# Mutating a minibinder against an osmotin-like protein

A phenylalanine near the C-terminus of the target, an osmotin-like protein from a flowering plant, offered both a backbone to pair with and an aromatic ring to pack against. The starting design, an 81-residue minibinder, used both. All structures and binding effects described here were predicted computationally, and none was measured.

Target: MAKTTSPLTAVSLVDGFNVPMTVTPHEGKGQCPVVGCRADLLATCPERLQLRSPHGHGPVIACKSGCEAFGTDELCCRNHYNSPQTCRASSYSEFFKHSCPSTFTYAHDNPSLMHECSSPRELKVIFCH

Starting binder: GVEFPAIRTIEAPPGWRARIRPIPPGEARSPTEALRALQRRRSLSPEEVARRGFANLFLRPGGPLVPVLIELSPLSEEERQ

In silico complex, binder last:
Amino acid sequence: MAKTTSPLTAVSLVDGFNVPMTVTPHEGKGQCPVVGCRADLLATCPERLQLRSPHGHGPVIACKSGCEAFGTDELCCRNHYNSPQTCRASSYSEFFKHSCPSTFTYAHDNPSLMHECSSPRELKVIFCH
Amino acid sequence: GVEFPAIRTIEAPPGWRARIRPIPPGEARSPTEALRALQRRRSLSPEEVARRGFANLFLRPGGPLVPVLIELSPLSEEERQ
């Protein structure tokens, strides 16, 4: 790939959530915001998205995305739903979006959530628990 | 594993180890394709889900997008000593 080498950064919750995490670029050029999710989404995870251990009787250990929970083409942006016009936010992705607005919450989410942060000296990843 | 030199610091939660794992290389040519590659991952057991960070980074250090997962694993009792 000899043409363009711009680094891109984004954090995605399209596979769900289990712990808060942020990514902080240091000494990059361009758009280098802190991205990720600092909220504890397990505390407010909608019941239908909860993953509990063990055998469904223990504490909530993850908050599934709508796609992971239900597997439908619409929630997973598959087949007919594989375009910005046909795959939209759902009530499930809005739960994640409200708490963590700087993340992708479904596959055809806003591309401006992806940042061109070039030549960072460091991408620092912090899990907040 | 794959090395990501720009990721120099990972602060895992207490009692856990963090590890960078690439998600199927070479499929993504756009942000949308990268997100769909993440969605094609196989269903995981509850224990596997509990042990993984859900952070997916899209890095393009001179090549196509490389989506990565940062996986958390519990430290053993010996490692906690």

Each round mutated the incumbent, the best binder up to that point.

## Round 1: Ala6Leu

Ala6, in a binder loop, lay against target Leu123 and shared a backbone hydrogen bond with it. The sequence containing Ala6Leu was predicted to bind more tightly and became the incumbent. Leucine kept both interactions and reached target Pro7, probably burying more nonpolar surface.

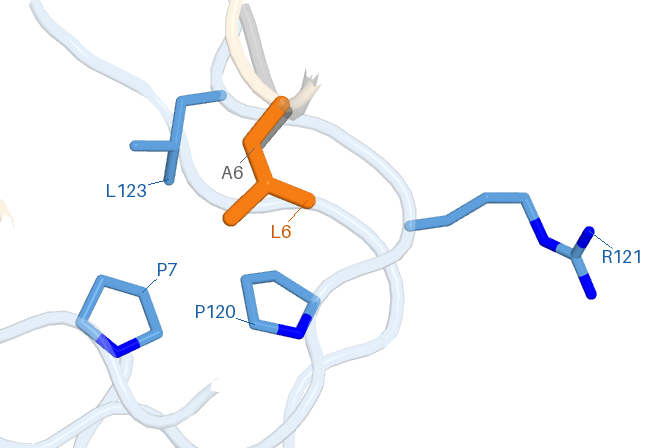
Ala6Leu, with the old side chain in gray, the new one in orange, and target Pro7, Pro120, Arg121 and Leu123 in blue. The close-ups each come from a single predicted structure, whose polar contacts are dashed; the text follows the consensus of the predictions, so the two can differ.

## Round 2: Phe54Met + Phe58Glu

The binder's loop residue Phe54 contacted target Leu13, Phe17, Val19, Pro20 and Met21, while Phe58 in strand 2 grazed target Leu8, Thr9, Ala10 and Ser12. Given both mutations, the binder was expected to bind far worse, and they were dropped. It could not be placed reliably on the target, so no contacts were available to explain the loss.

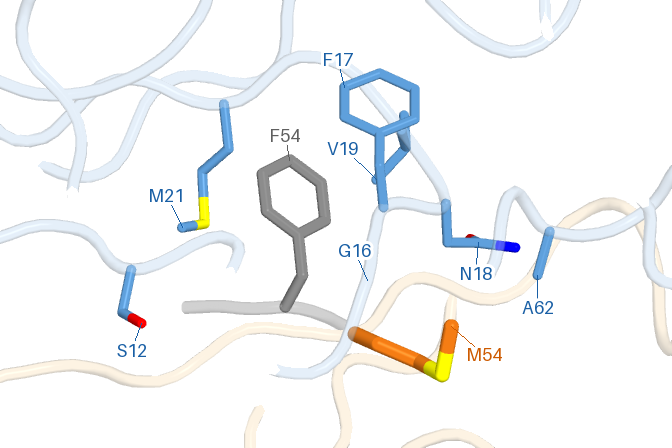
Phe54Met, shown with target residues including Phe17, Val19 and Met21.

## Round 3: Phe58Val

Binder Phe58, at the fringe of the target strand around Ala10, was next changed alone. Predicted binding under Phe58Val was severely impaired, and the incumbent stayed. Again no reliable pose emerged. Valine may have been too small, which would mean that hydrophobicity alone was insufficient here.

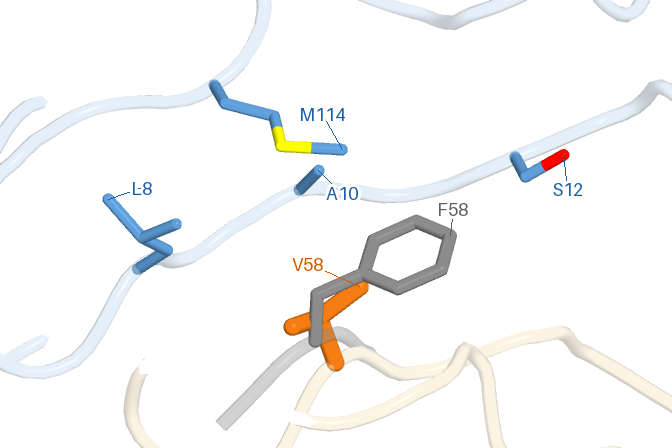
Phe58Val, shown with target Leu8, Ala10, Ser12 and Met114.

## Round 4: Pro61Arg

Pro61, in a binder loop, only brushed target Thr4 and Thr5. The Pro61Arg form performed better than the incumbent in the prediction and replaced it. Arginine itself hardly reached target Thr5, but binder Phe58 now met target Phe104. The benefit may have been indirect, with the loss of a rigid proline letting the neighboring strand settle.

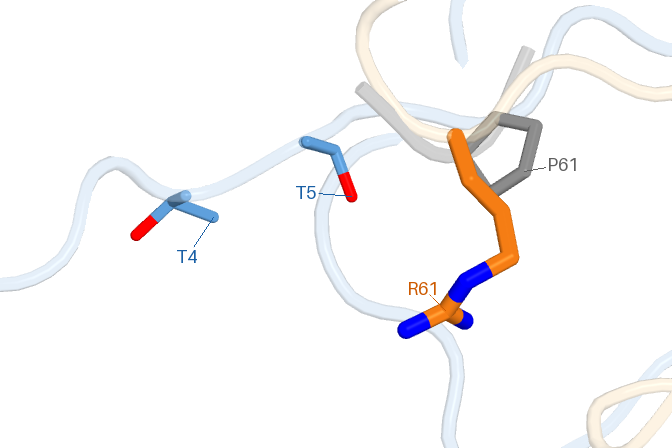
Pro61Arg beside target Thr4 and Thr5.

## Round 5: Leu38Ile + Gly53Ser

Leu38 in binder helix 1 rested on target Val14, and loop residue Gly53 skimmed target Asn18 and Val19. The sequence containing both mutations bound more loosely in the model and was set aside. Ser53 hydrogen-bonded to target Asn18 and touched Phe127, but Ile38 had no stable contact. Its helix neighbors Leu35 and Arg36 lost target Ala107 and Cys77, respectively, suggesting a less well seated helix.

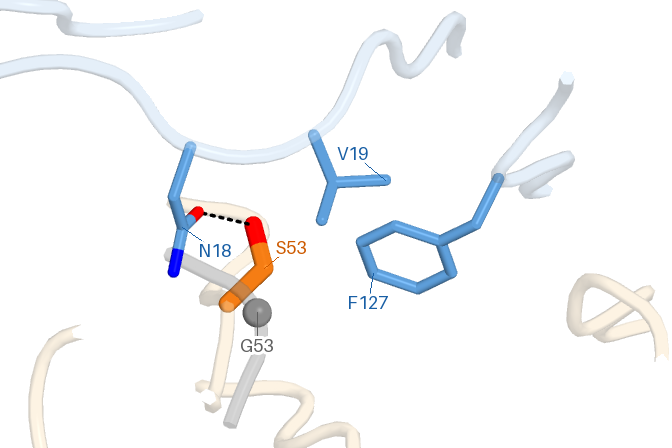
Gly53Ser with target Asn18, Val19 and Phe127.

## Round 6: Thr9Arg + Gly53Ser

The binder's loop residue Thr9 hydrogen-bonded to target Glu122, lay against Lys124 and paired backbones with Val125; Gly53 made only glancing contact. With these mutations the binder was expected to bind far worse, and neither was kept. Arg9 retained the backbone bond but brought positive charge close to target Lys124, whose salt bridge to binder Glu11 disappeared. Repulsion was a plausible cause, although Thr9Arg was never tested alone.

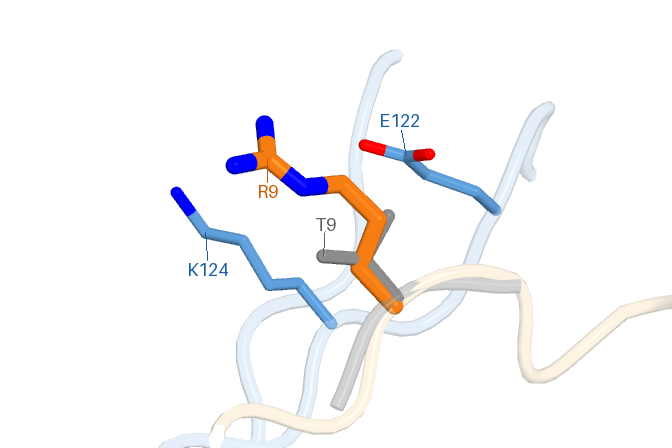
Thr9Arg with target Glu122 and Lys124.

## Round 7: Leu38Ile + Phe58Ile

Binder Leu38 still touched target Val14, and Phe58 by now sat against target Ala10, Phe104 and Met114. Computed binding under the pair was improved, and both were carried forward. Ile38 contacted target Val14 and Asp15. Ile58 kept target Phe104 and Met114 and formed a backbone hydrogen bond with Ala10. Isoleucine favors strands and is larger than valine, which may have let it combine pairing with packing.

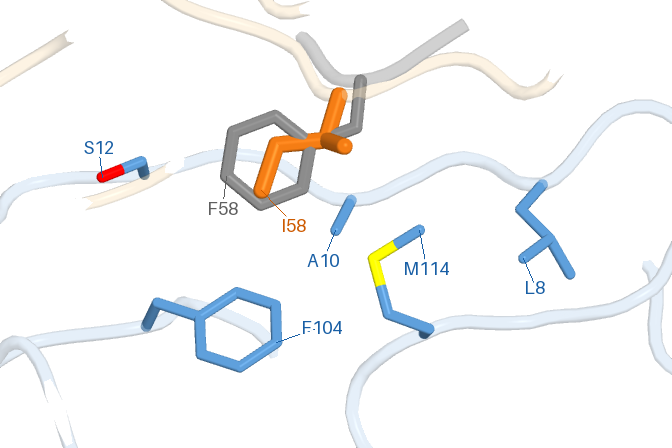
Phe58Ile among target residues including Ala10, Phe104 and Met114.

## Round 8: Arg36Gln + Asn56Ile

Arg36 in binder helix 1 hydrogen-bonded to target Asn82 and the Cys77 backbone. Asn56 in binder strand 2 bonded to target Asp15 and paired backbones with Ser12. In the model, the double mutant performed on a par with the incumbent, which stayed. Gln36 reproduced arginine's bonds, while Ile56 kept the backbone pairing and traded the Asp15 bond for packing, apparently an even exchange.

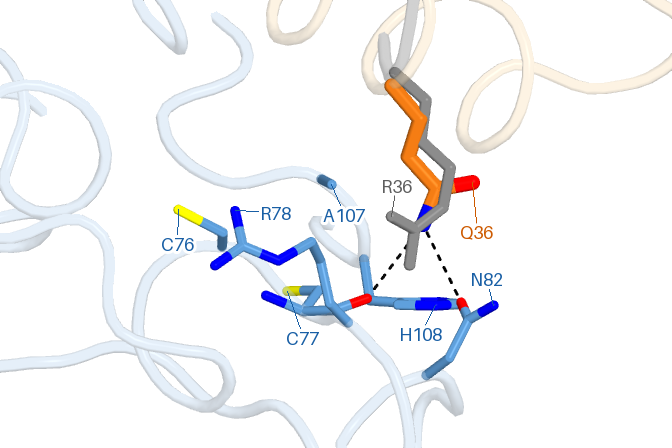
Arg36Gln near target Cys77, Arg78 and Asn82.

## Round 9: Ile38Leu

Binder Ile38, in contact with target Val14 and Asp15, was returned to leucine. The sequence containing Ile38Leu was predicted to bind much more loosely, so isoleucine remained. Leucine only grazed target Ser12 and Asp15, and binder Ile58 lost target Phe104. This isolated a contribution from Ile38, though round 5 suggested that its value depended on the surrounding residues.

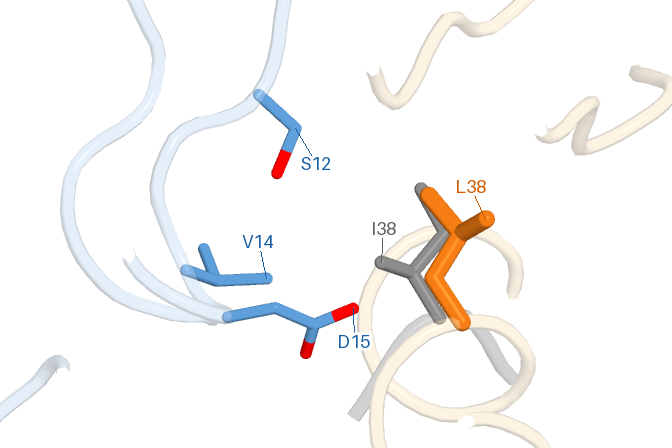
Ile38Leu with target Ser12, Val14 and Asp15.

## Round 10: Val49Ile

Val49 in binder helix 2 leaned on target Leu51 and Ile61. Given Val49Ile, the binder was expected to bind about as well, and valine was retained. Isoleucine held target Ile61 but not Leu51, so the extra carbon seemed to add no useful packing.

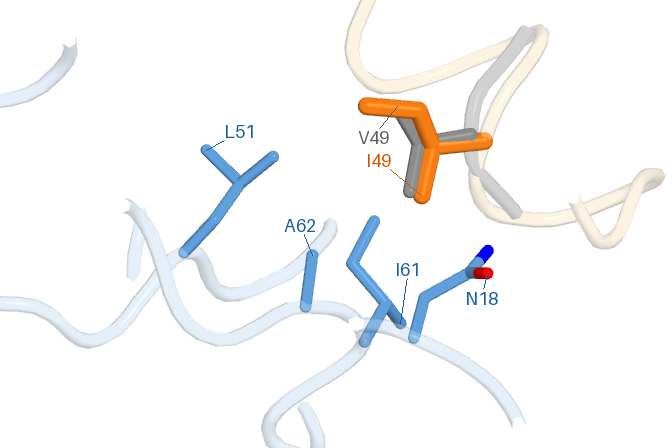
Val49Ile with target Asn18, Leu51, Ile61 and Ala62.

## Round 11: Leu35Phe + Leu59Ser

Leu35 in binder helix 1 nestled among target Val14, Phe104 and Ala107, while Leu59 in strand 2 brushed target Leu8, Thr9 and Leu123. Modelled binding under the pair was greatly impaired, and both were discarded. Phe35 met target Ser12 and Phe104, Ser59 had no lasting contact, and binder Ile38 lost target Val14. The ring may have been too bulky, or serine may have weakened the strand.

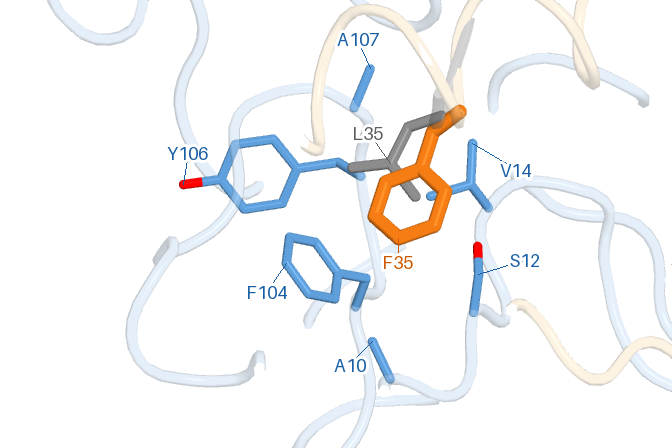
Leu35Phe among target residues including Ser12, Val14, Phe104 and Ala107.

## Round 12: Leu6Ile + Gly62Ala

In the binder's loops, Leu6 touched target Pro7, Pro120 and Leu123, and Gly62 scarcely reached target Thr5. The mutated form was computed to perform about level with the incumbent and was not adopted. Ile6 kept the backbone bond to target Leu123 and exchanged Pro7 for Glu122, while Ala62 stayed peripheral. Either aliphatic isomer appeared to suit position 6.

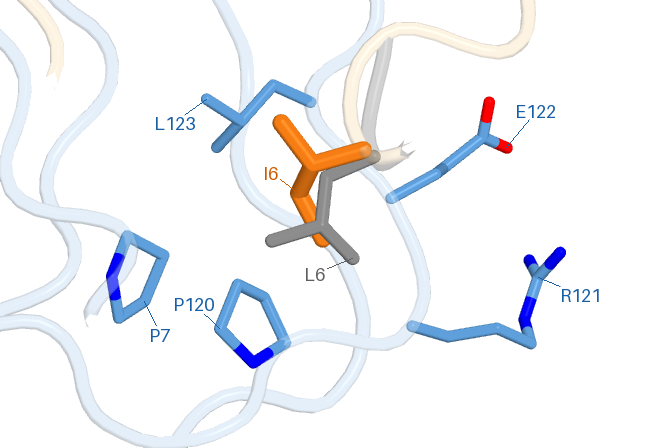
Leu6Ile near target Pro7, Pro120, Glu122 and Leu123.

## Round 13: Leu57Lys

Leu57 in binder strand 2 lay against target Val11 and Val23. The sequence containing Leu57Lys bound far more loosely in the prediction and was dropped. Lysine made only faint contacts, the binder shifted, and helix 1 lost interactions with target Ala107 and Met114. The likely cause was the cost of placing a charge against nonpolar valines.

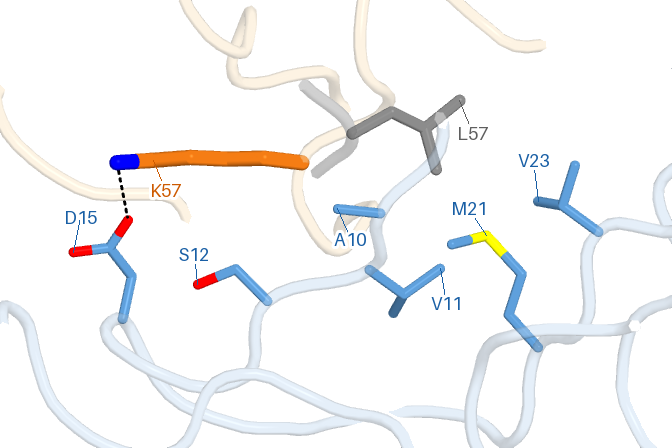
Leu57Lys with target residues including Val11, Met21 and Val23.

## Round 14: Gly53Ser + Phe54Leu

Binder Gly53 lightly touched target Asn18 and Val19. Its loop neighbor Phe54 contacted target Gly16 and Asn18, with a backbone hydrogen bond to the latter. Given both mutations, the binder was expected to bind better, and it became the incumbent. Ser53 reached target Phe127, Leu54 added target Phe17, and binder Val49 gained a backbone hydrogen bond to target Asn18. The loop probably fitted more closely, but neither mutation was isolated, and Gly53Ser had also appeared in two losing pairs.

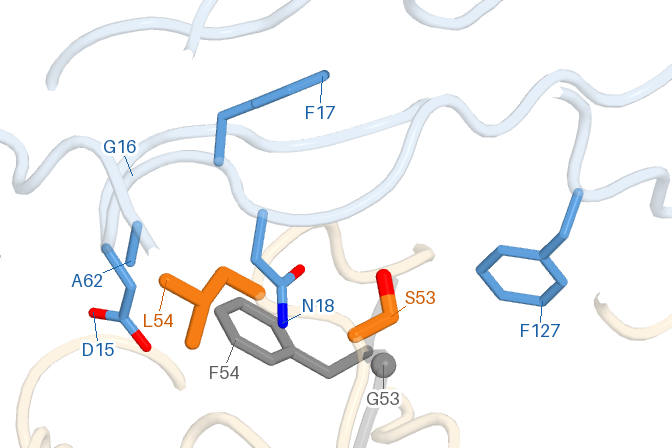
Gly53Ser + Phe54Leu near target Gly16, Phe17, Asn18 and Phe127, with the old binder overlaid on the new pose.

## Round 15: Asn56Ile

Binder Asn56 now held only its backbone pairing with target Ser12. Predicted binding under Asn56Ile was impaired, and asparagine stayed. The pairing survived, but binder Val49 lost target Asn18 and binder Leu54 lost target Gly16. The branched side chain may have disturbed the loop arrangement gained in round 14.

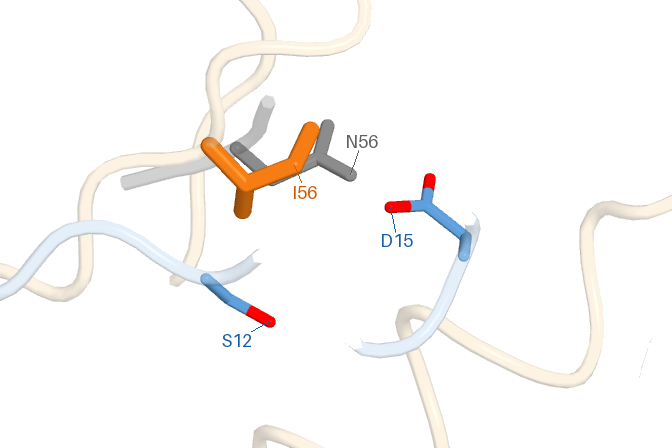
Asn56Ile with target Ser12 and Asp15.

## Round 16: Arg36Gln + Asn56Ile

In this incumbent, Arg36 merely skirted target Cys77, Asn82 and Ala107, while Asn56 paired with target Ser12. The double mutant performed worse than the incumbent in the model and was not kept. Gln36 hydrogen-bonded to target Cys77 and Asn82, and Ile56 added packing against target Ser12, but binder Val49 and Leu54 lost contacts with target Asn18. A pair that was neutral in round 8 had become costly, perhaps because the revised loop relied on those contacts.

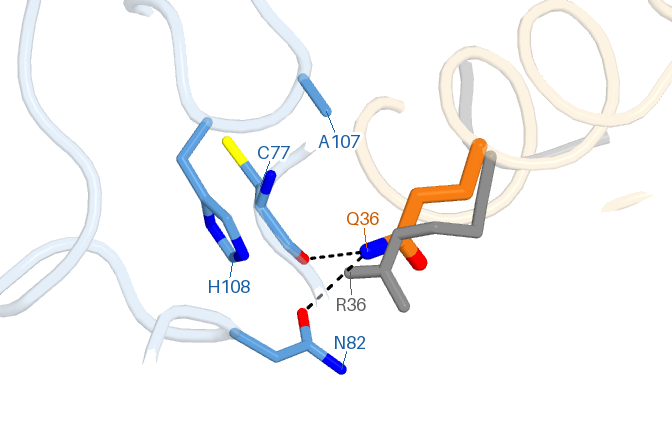
Arg36Gln with target Cys77, Asn82, Ala107 and His108.

## The final design

The best design came from round 14 and carried Ala6Leu + Leu38Ile + Gly53Ser + Phe54Leu + Phe58Ile + Pro61Arg. It was predicted to bind far better than the start, with a confidently modelled interface.

Final binder: GVEFPLIRTIEAPPGWRARIRPIPPGEARSPTEALRAIQRRRSLSPEEVARRSLANLILRRGGPLVPVLIELSPLSEEERQ

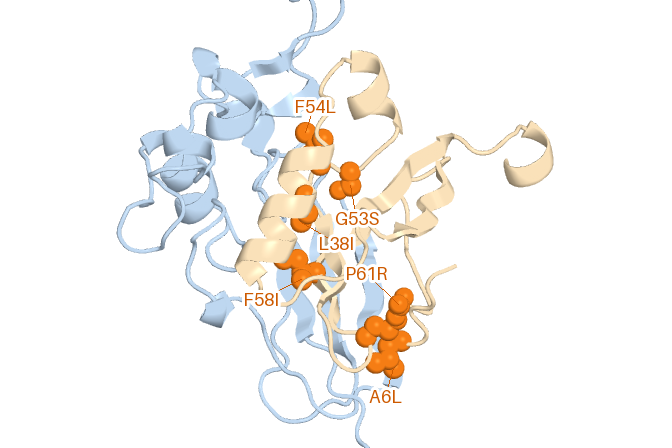
The final complex, with the target in pale blue, the binder in pale orange and the mutated side chains as orange spheres.

## What this target wanted

The predictions favored backbone pairing along two target strands: binder positions 6, 9 and 11 with target Leu123, Val125 and Phe127, and positions 56, 58 and 60 with target Ser12, Ala10 and Leu8.

Around those bonds they favored well-fitted aliphatic side chains: leucine or isoleucine at 6, Leu35 and Ile38 over target Val14, valine or isoleucine at 49, leucine at 57, and Ile58 against target Phe104 and Met114. Binder Ile10, Pro13, Ile70 and Leu72 covered target Phe127. The preferred binder also held target Asn18 with the Ser53 and Leu54 loop, kept Asn56 and the Glu11 salt bridge to target Lys124, and had arginine in place of proline at 61.

The predictions argued against lysine at 57, valine at 58 and, alongside Ile58, leucine at 38. Less certainly, because each came with another mutation, they disfavored positive charge at 9, negative charge at 58 and an aromatic ring at 35.